# Changing a minibinder against UPF0311 protein CMQ38_05580

The target, bacterial UPF0311 protein CMQ38_05580: MQKSILSVFSLLALFNFPLAQAQEVPAPPGLVFAFEVLVEVADPTVVGELPNGTRRIVDILGGTFEGPGISGRVVPGGADWQIIREDGFTDIDARYTLETDDGDLIYVSNIGIRHAPPEVITRLNAGEVVDQSQIYFRAVPKFETAAPELEWLMRSIFVASGERYPNGVVIRFWRLL

The starting minibinder, 67 residues long: SAEDERELATAAFRFYLAAREVARRMRRARDDDDDGDDDDGGVTEEDIRDLLKAYREFMRAYRRYRQ

Backbone model:
Amino acid sequence: MQKSILSVFSLLALFNFPLAQAQEVPAPPGLVFAFEVLVEVADPTVVGELPNGTRRIVDILGGTFEGPGISGRVVPGGADWQIIREDGFTDIDARYTLETDDGDLIYVSNIGIRHAPPEVITRLNAGEVVDQSQIYFRAVPKFETAAPELEWLMRSIFVASGERYPNGVVIRFWRLL
Amino acid sequence: SAEDERELATAAFRFYLAAREVARRMRRARDDDDDGDDDDGGVTEEDIRDLLKAYREFMRAYRRYRQ
């Protein structure tokens, strides 16, 4: 690099160029792991093709959940009310109840999407084992509870990531900071 | 086969679930002060039976998959 008065102006341009590049996108908000749910599910009940896609219902048979300071079981009787769109996207609309080890109840409404390359999604929807890294499975949960010590579930926005196995689902919830 | 792989994956998930339940109950018993209350979150005979049943089903599915 040349040392001259032009070099001072060039140094300002270099500093200005990095400063102009400092108009990068903001840093993302943080995520804190909240808990993981292991869900046992039944084979789908297929209602049929409708104008907005194929309706299928996946019954939730039970399961367990665990995270820092929270754990318990999945109460049987919930379901995921799915629509499989013609373009291969699956609308996720899961509703179920969690029971903590202390006996407190949490209602969960988890709405999201699932998609993958067409041949992967076809195999997944047929109940076959697929490579989870090829699947986009994300949702936004809402929680309702009357337990005071669980109020934090209702005071933040959460996001969810999921994995779909034959007769099993892994859901991880993350609190958006 | 694809059917054997599916059956193995299902059995593996169920075995993992049963194991996680036992682990959760063991933690509850340890955290809840173990002054001799057998019903307060300890591992029950039913939990052990469920775990062993899930293990046997996993092993059967694994043997079929390997054939």
């Amino acid at each position: 690099m040349q040392k001259s008065i032009l070099s001072v102006f060039s140094l300002l341009a270099l500093f200005n160029f990095p400063l102009a590049q400092a108009q990068e996108v903001p840093a993302p908000p943080g995520l804190v792991f909240a808990f993981e749910v292991l869900v046992e599910v039944a084979d789908p009940t297929v209602v049929g093709e409708l104008p907005n896609g194929t309706r299928r219902i996946v019954d939730i048979l039970g399961g367990t959940f665990e995270g820092p300071g929270i754990s318990g079981r999945v109460v049987p009787g919930g379901a995921d009310w799915q629509i499989i769109r013609e373009d291969g996207f699956t609308d996720i609309d899961a509703r179920y109840t969690l029971e903590t080890d202390d006996g407190d109840l949490i209602y969960v409404s988890n709405i999201g999407i699932r998609h993958a390359p067409p041949e992967v999604i076809t195999r997944l929807n047929a109940g076959e084992v697929v490579d989870q890294s090829q699947i986009y499975f994300r949702a936004v949960p809402k929680f309702e509870t009357a337990a005071p010590e669980l109020e934090w579930l209702m005071r933040s926005i959460f996001v969810a990531s999921g994995e779909r196995y034959p007769n099993g689902v892994v859901i991880r919830f993350w609190r958006l900071l | 086969s694809a059917e054997d792989e599916r059956e193995l994956a299902t059995a593996a998930f169920r075995f993992y679930l049963a194991a996680r339940e036992v682990a959760r109950r063991m933690r509850r018993a340890r955290d809840d002060d173990d002054d001799g209350d057998d019903d307060d979150g300890g591992v029950t005979e039913e939990d052990i039976r469920d775990l062993l049943k899930a293990y046997r089903e996993f092993m059967r599915a694994y043997r079929r998959y390997r054939q």

The binder lays its first helix across target strands and neighboring loops. One end meets the target's V129, P166 and N167, the middle covers L38 and V39, and the other end approaches G72 and D101. The target's acidic E36, E40 and E66 lie along the way.

All structures, and all judgments of whether binding rises, falls or holds, come from computation rather than measurement. Each step is compared with the parent sequence, the best design up to that point.

## Step 1: R to E at position 24

Changing R to E at position 24 is predicted to be strongly deleterious. The binder's R24 forms a salt bridge with target D101, hydrogen bonds to the G72 backbone and rests against S71. The variant has no reliable pose, but glutamate would presumably repel D101 and cannot donate that hydrogen bond.

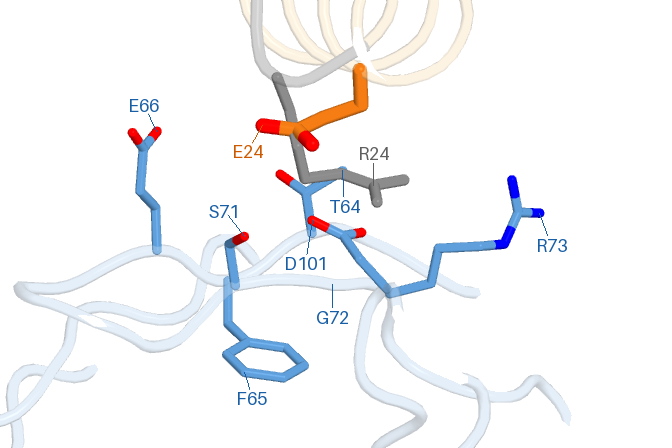
R to E at position 24, with the old side chain gray, the new one orange and target residues, including G72 and D101, blue. Each close-up shows one of several predicted models, with close polar atoms joined by dashes; the text counts only contacts that most of the models share.

## Step 2: A to P at position 9

The calculation heavily disfavors A to P at position 9. The small alanine sits against target P166, and with proline the binder cannot be placed confidently. Proline lacks the backbone NH that a helix needs, so it may distort the binding helix.

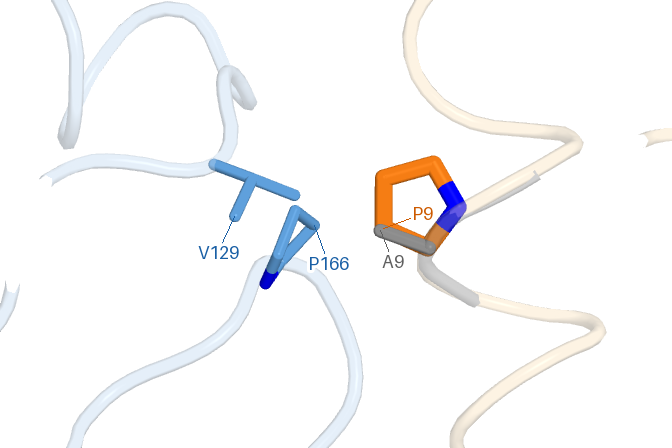
A to P at position 9, near target V129 and P166.

## Step 3: E to I at position 5

E to I at position 5 is predicted to impair binding. The parent's glutamate lies against target V129. A hydrophobic partner for valine seems reasonable, yet the pose becomes uncertain, and the original contact does not explain why.

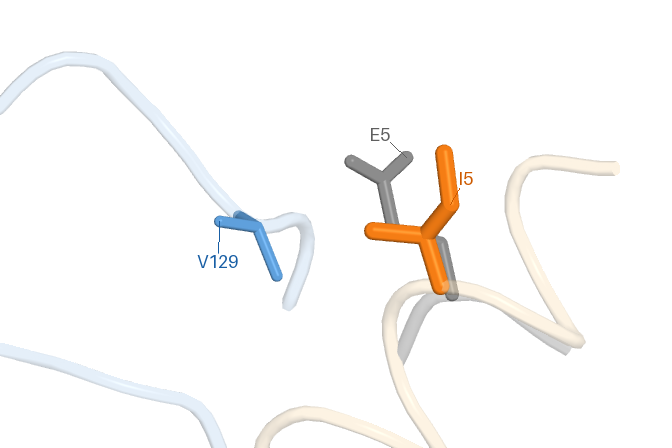
E to I at position 5, beside target V129.

## Step 4: F to Y at position 13

With F to Y at position 13, the predicted effect is sharply negative. The binder's F13 nestles against target L38, V39, G168 and V169. No dependable pose emerges for tyrosine, whose hydroxyl may lack room or a polar partner in this patch.

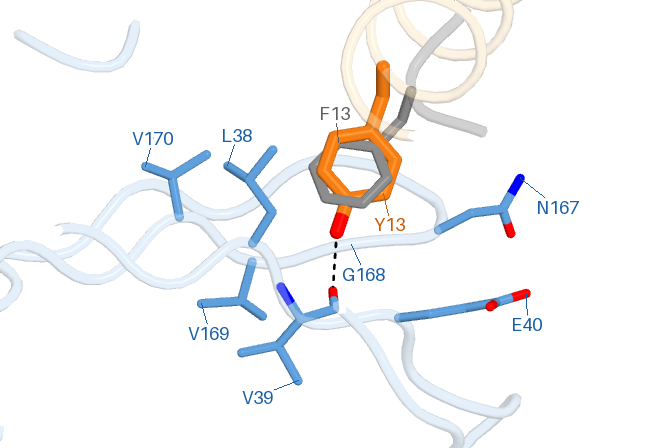
F to Y at position 13, among target L38, V39, G168 and V169.

## Step 5: A to M at position 9, R to W at position 24

Combining A to M at position 9 with R to W at position 24 makes the design far less likely to bind, by the model. Its placement is unresolved. Methionine could crowd target P166, while tryptophan cannot form a salt bridge with target D101. Either or both may be responsible.

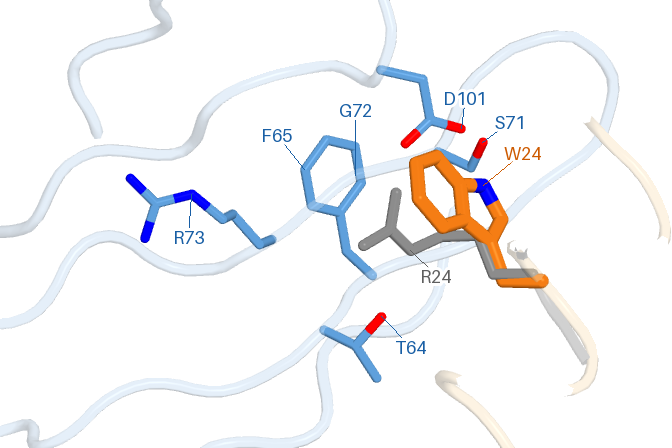
R to W at position 24, with the variant overlaid on the earlier pose near target G72 and D101.

## Step 6: E to D at position 5, F to W at position 13

E to D at position 5, together with F to W at position 13, is predicted to impair binding severely, and no convincing complex results. Aspartate has less reach toward target V129, and tryptophan may be too large for the patch around target G168. Their effects cannot be separated.

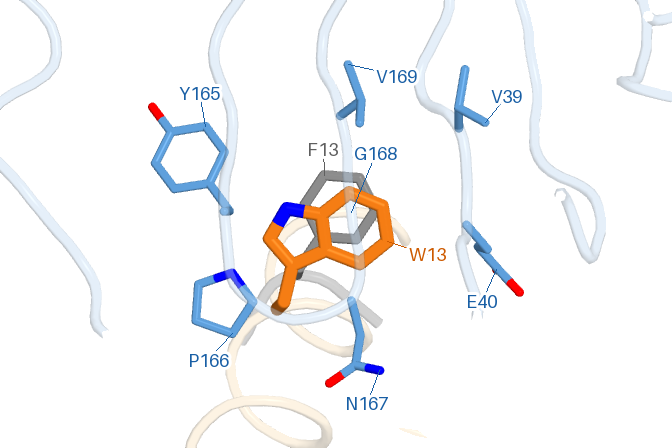
F to W at position 13, near target V39, G168 and V169.

## Step 7: R to H at position 20

R to H at position 20 is disfavored by the calculation. Arginine forms salt bridges with target E36 and E66. Histidine keeps the contact with target L38 and adds a hydrogen bond to T64, but loses those bridges, probably because it is shorter and mostly uncharged. The binder's R24 also loses its hydrogen bond to target G72.

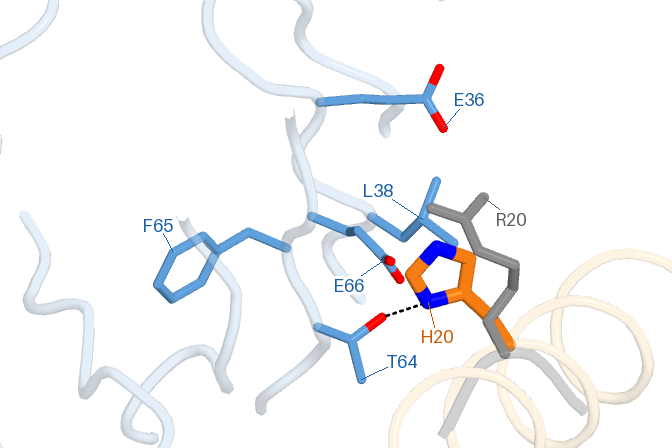
R to H at position 20, with target E36, L38, T64 and E66.

## Step 8: F to V at position 13, R to Y at position 14

The predicted effect of F to V at position 13 plus R to Y at position 14 is strongly negative. Valine offers less surface to the target's L38 patch, and tyrosine cannot reproduce arginine's salt bridge with target E40. With the pose uncertain and both changed at once, neither can be singled out.

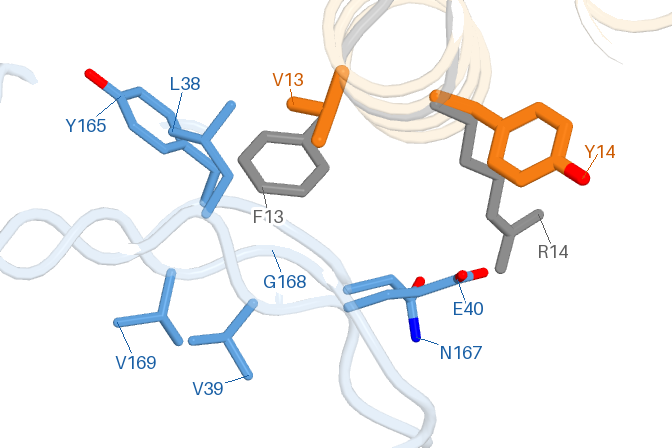
F to V at position 13 and R to Y at position 14, overlaid on the earlier pose near target L38 and E40.

## Step 9: R to K at positions 24 and 28

Changing R to K at both positions 24 and 28 is predicted to be deleterious. The binder's K24 keeps the bonds to target G72 and D101 and adds one to T64, though it packs less widely. Its K28 still touches target D101 but loses the hydrogen bond to that backbone. Charge is preserved, so arginine's broad, flat tip may matter at one or both positions.

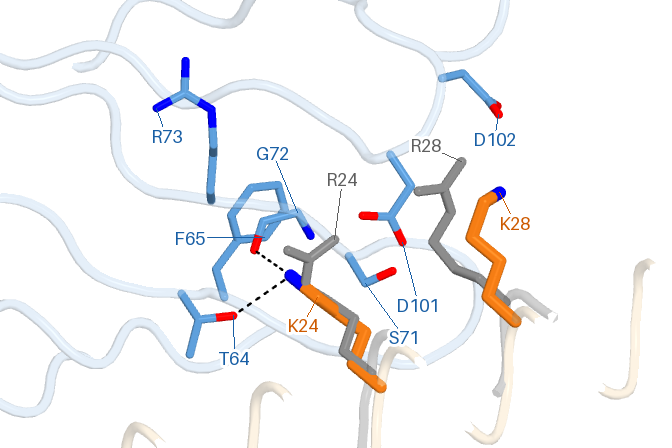
R to K at positions 24 and 28, near target T64, G72 and D101.

## Step 10: R to L at position 24

R to L at position 24 is predicted to impair binding greatly. Leucine can bond with neither target D101 nor the G72 backbone, and the binder has no well-defined placement. Since this change introduces no negative charge, losing arginine's interactions appears costly in itself.

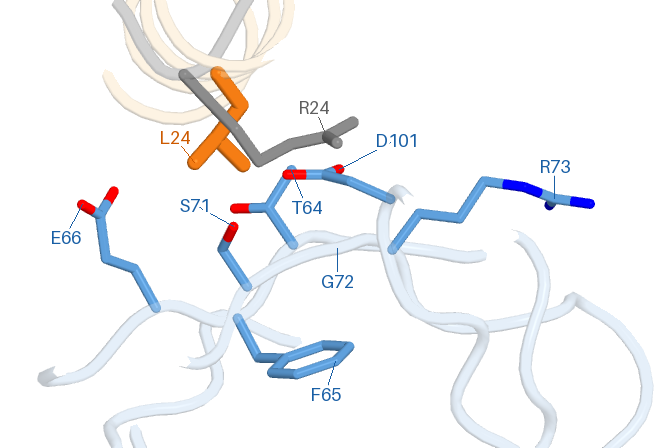
R to L at position 24, near target S71, G72 and D101.

## Step 11: E to S at position 5

E to S at position 5 is strongly disfavored by the calculation and leaves the pose in doubt. Serine may be too short to reach target V129. Glutamate also suits helices better than serine, aspartate or isoleucine, which could contribute, but the contacts do not settle the cause.

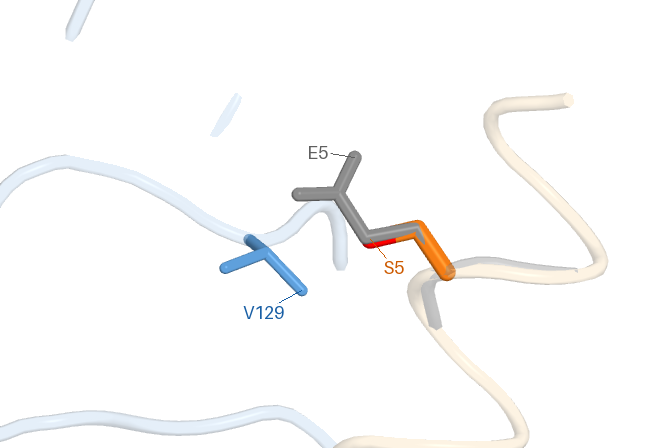
E to S at position 5, overlaid on the earlier pose beside target V129.

## Step 12: T to K at position 10

T to K at position 10 is predicted to improve binding. Threonine touches target N167 and hydrogen bonds to it. Lysine lies against both P166 and N167, bonding to the latter through its own backbone, while the binder's F13 gains contact with target E40 and N167. The longer side chain may seat the helix more closely on this loop. This variant becomes the parent sequence.

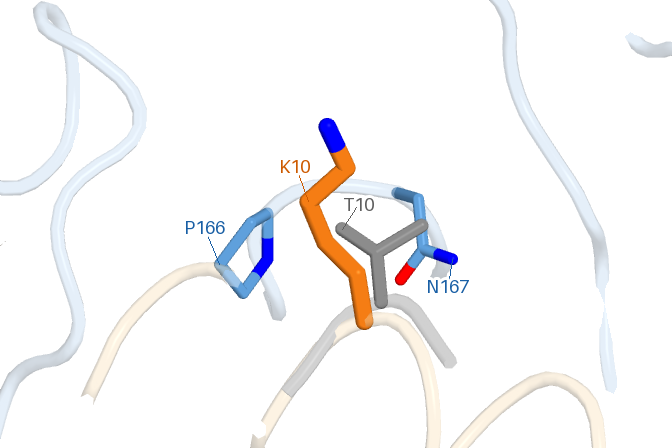
T to K at position 10, beside target P166 and N167.

## Step 13: R to W at position 6

By the model, R to W at position 6 makes the design much less likely to bind. The parent's arginine rests on target P166. Tryptophan can stack on proline, but here it yields no trustworthy pose, perhaps because its rigid ring fits poorly between the target loops.

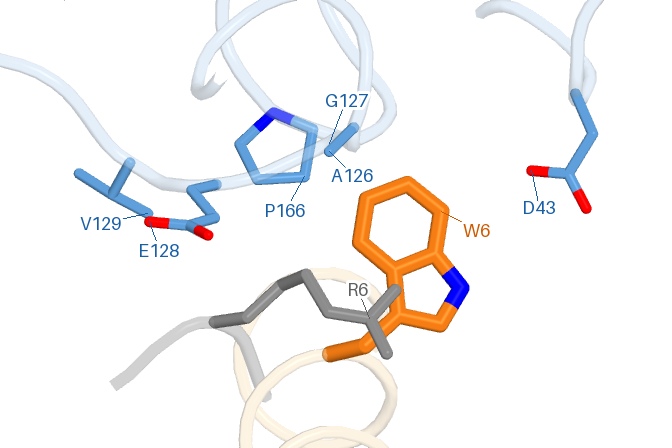
R to W at position 6, near target G127, V129 and P166.

## Step 14: F to A at position 13

F to A at position 13 is predicted to be highly deleterious. The parent's ring now touches target L38, V39, E40, Y165, N167, G168 and V169. Alanine cannot cover that surface, and the complex is no longer modelled with confidence. Taken with the tyrosine result, this suggests a close fit for phenylalanine.

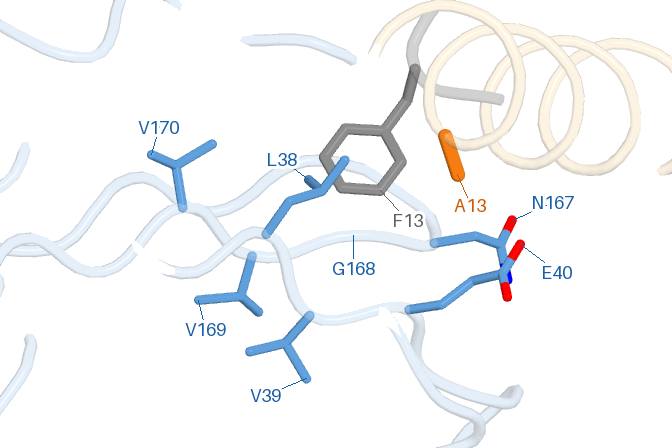
F to A at position 13, among target L38, V39, G168 and V169.

## Step 15: R to V at position 20, R to K at position 24

For R to V at position 20 with R to K at position 24, the predicted effect is negative. Valine keeps the contact with target L38 but gives up the bridges to E36 and E66. Lysine hydrogen bonds to target T64 and the F65 and G72 backbones, yet loses the bridge to D101.

The binder's R28 also loses its bond to the target's D101 backbone, while its E21 gains one to target T64. The new hydrogen bonds apparently do not make up for the lost charge pairs.

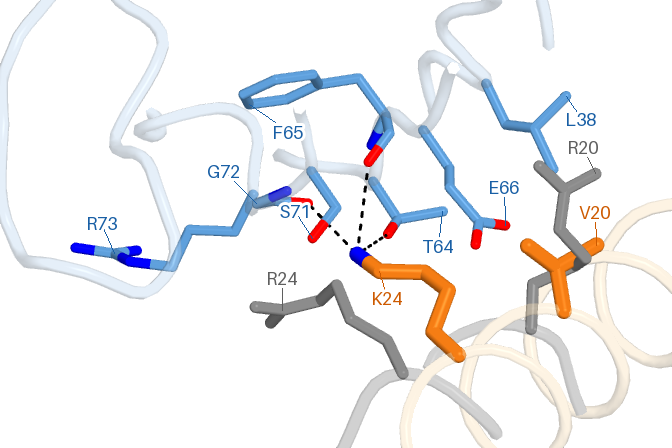
R to V at position 20 and R to K at position 24, near target L38, E66 and G72.

## Step 16: L to V at position 17

The calculation favors L to V at position 17. Leucine touches target L38, G63 and T64, whereas valine touches L38 and E40. The binder's R14 loses its salt bridge with target E40, so that bridge seems dispensable. A smaller side chain may sit better against the strands, although the contacts alone do not explain the gain. The change is carried forward.

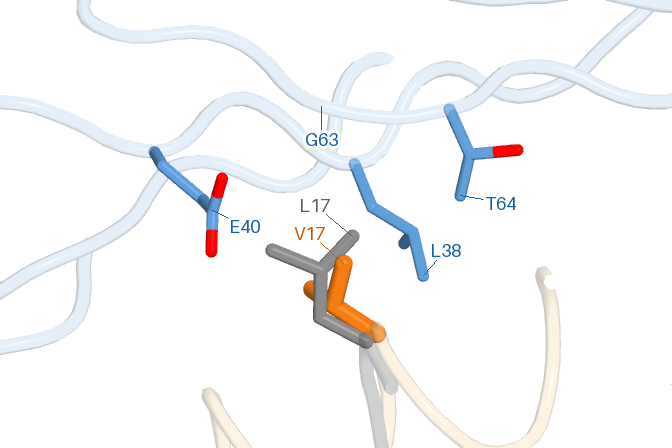
L to V at position 17, with target L38, E40, G63 and T64.

## Step 17: Y to R at position 16, E to T at position 21

Y to R at position 16 with E to T at position 21 is predicted to be beneficial. Arginine retains tyrosine's contact with target L38 and adds a salt bridge with E36, despite approaching the target's positive R172. Threonine only grazes target T64, giving up glutamate's hydrogen bond.

The new bridge may help, as may removing a negative charge near an acidic surface, but neither change is tested alone. Both enter the parent sequence.

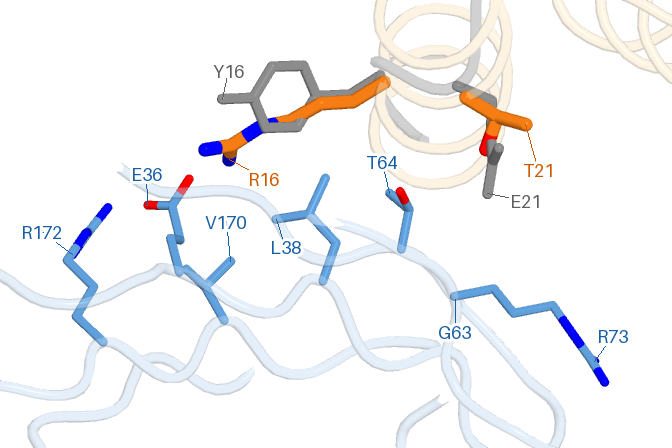
Y to R at position 16 and E to T at position 21, near target E36, L38, T64 and R172.

## Step 18: R to Y at position 24

R to Y at position 24 is predicted to impair binding markedly. Tyrosine still lies against target G72 and D101, but the salt bridge with D101 and the hydrogen bonds to T64 and the G72 backbone disappear. Filling this space is apparently insufficient without the polar bonds.

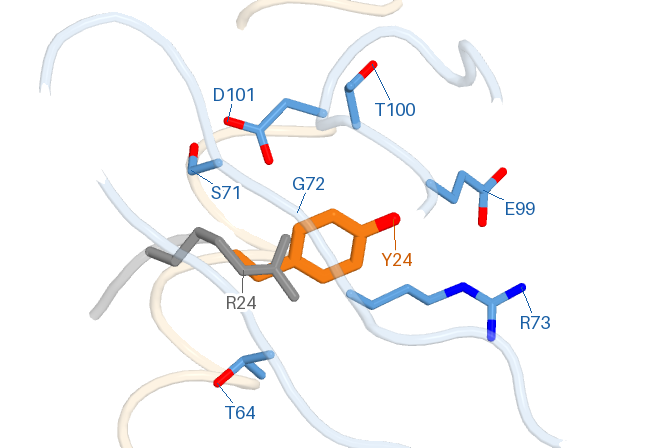
R to Y at position 24, near target T64, G72 and D101.

## The resulting design

The best design overall comes from step 17: SAEDERELAKAAFRFRVAARTVARRMRRARDDDDDGDDDDGGVTEEDIRDLLKAYREFMRAYRRYRQ

It carries T to K at position 10, Y to R at 16, L to V at 17 and E to T at 21. Its interface is modelled with confidence, and its predicted binding is far better than that of the starting design.

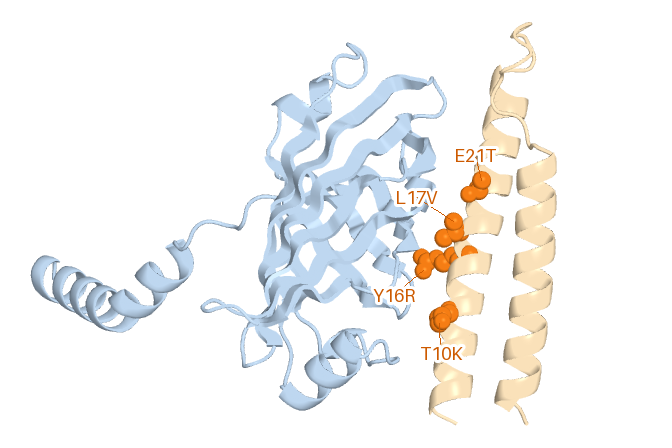
The final complex, with the target pale blue, the binder pale orange and side chains that differ from the start as orange spheres.

## What the predictions favor for this target

At the center, the predictions favor phenylalanine at binder position 13, covering the target's L38, V39, G168 and V169, with valine preferred over leucine at position 17. At the target's P166 and N167 loop, they favor lysine at binder position 10, alongside the original E5, R6 and A9.

Along the acidic stretch, they favor arginines. The binder's R16, introduced together with T21, joins R20 in pairing with target E36. Its R24 links target T64, G72 and D101, and its R28 engages target D101 and D102. The binder's R27 pairs with target E66 but was never varied.

The calculations argue against replacing the binder's F13 or E5, putting proline at position 9 or tryptophan at 6, and exchanging R20 or R24 for side chains without a positive charge. Even lysine at 24, tried only alongside other changes, never matches the parent sequence in predicted binding.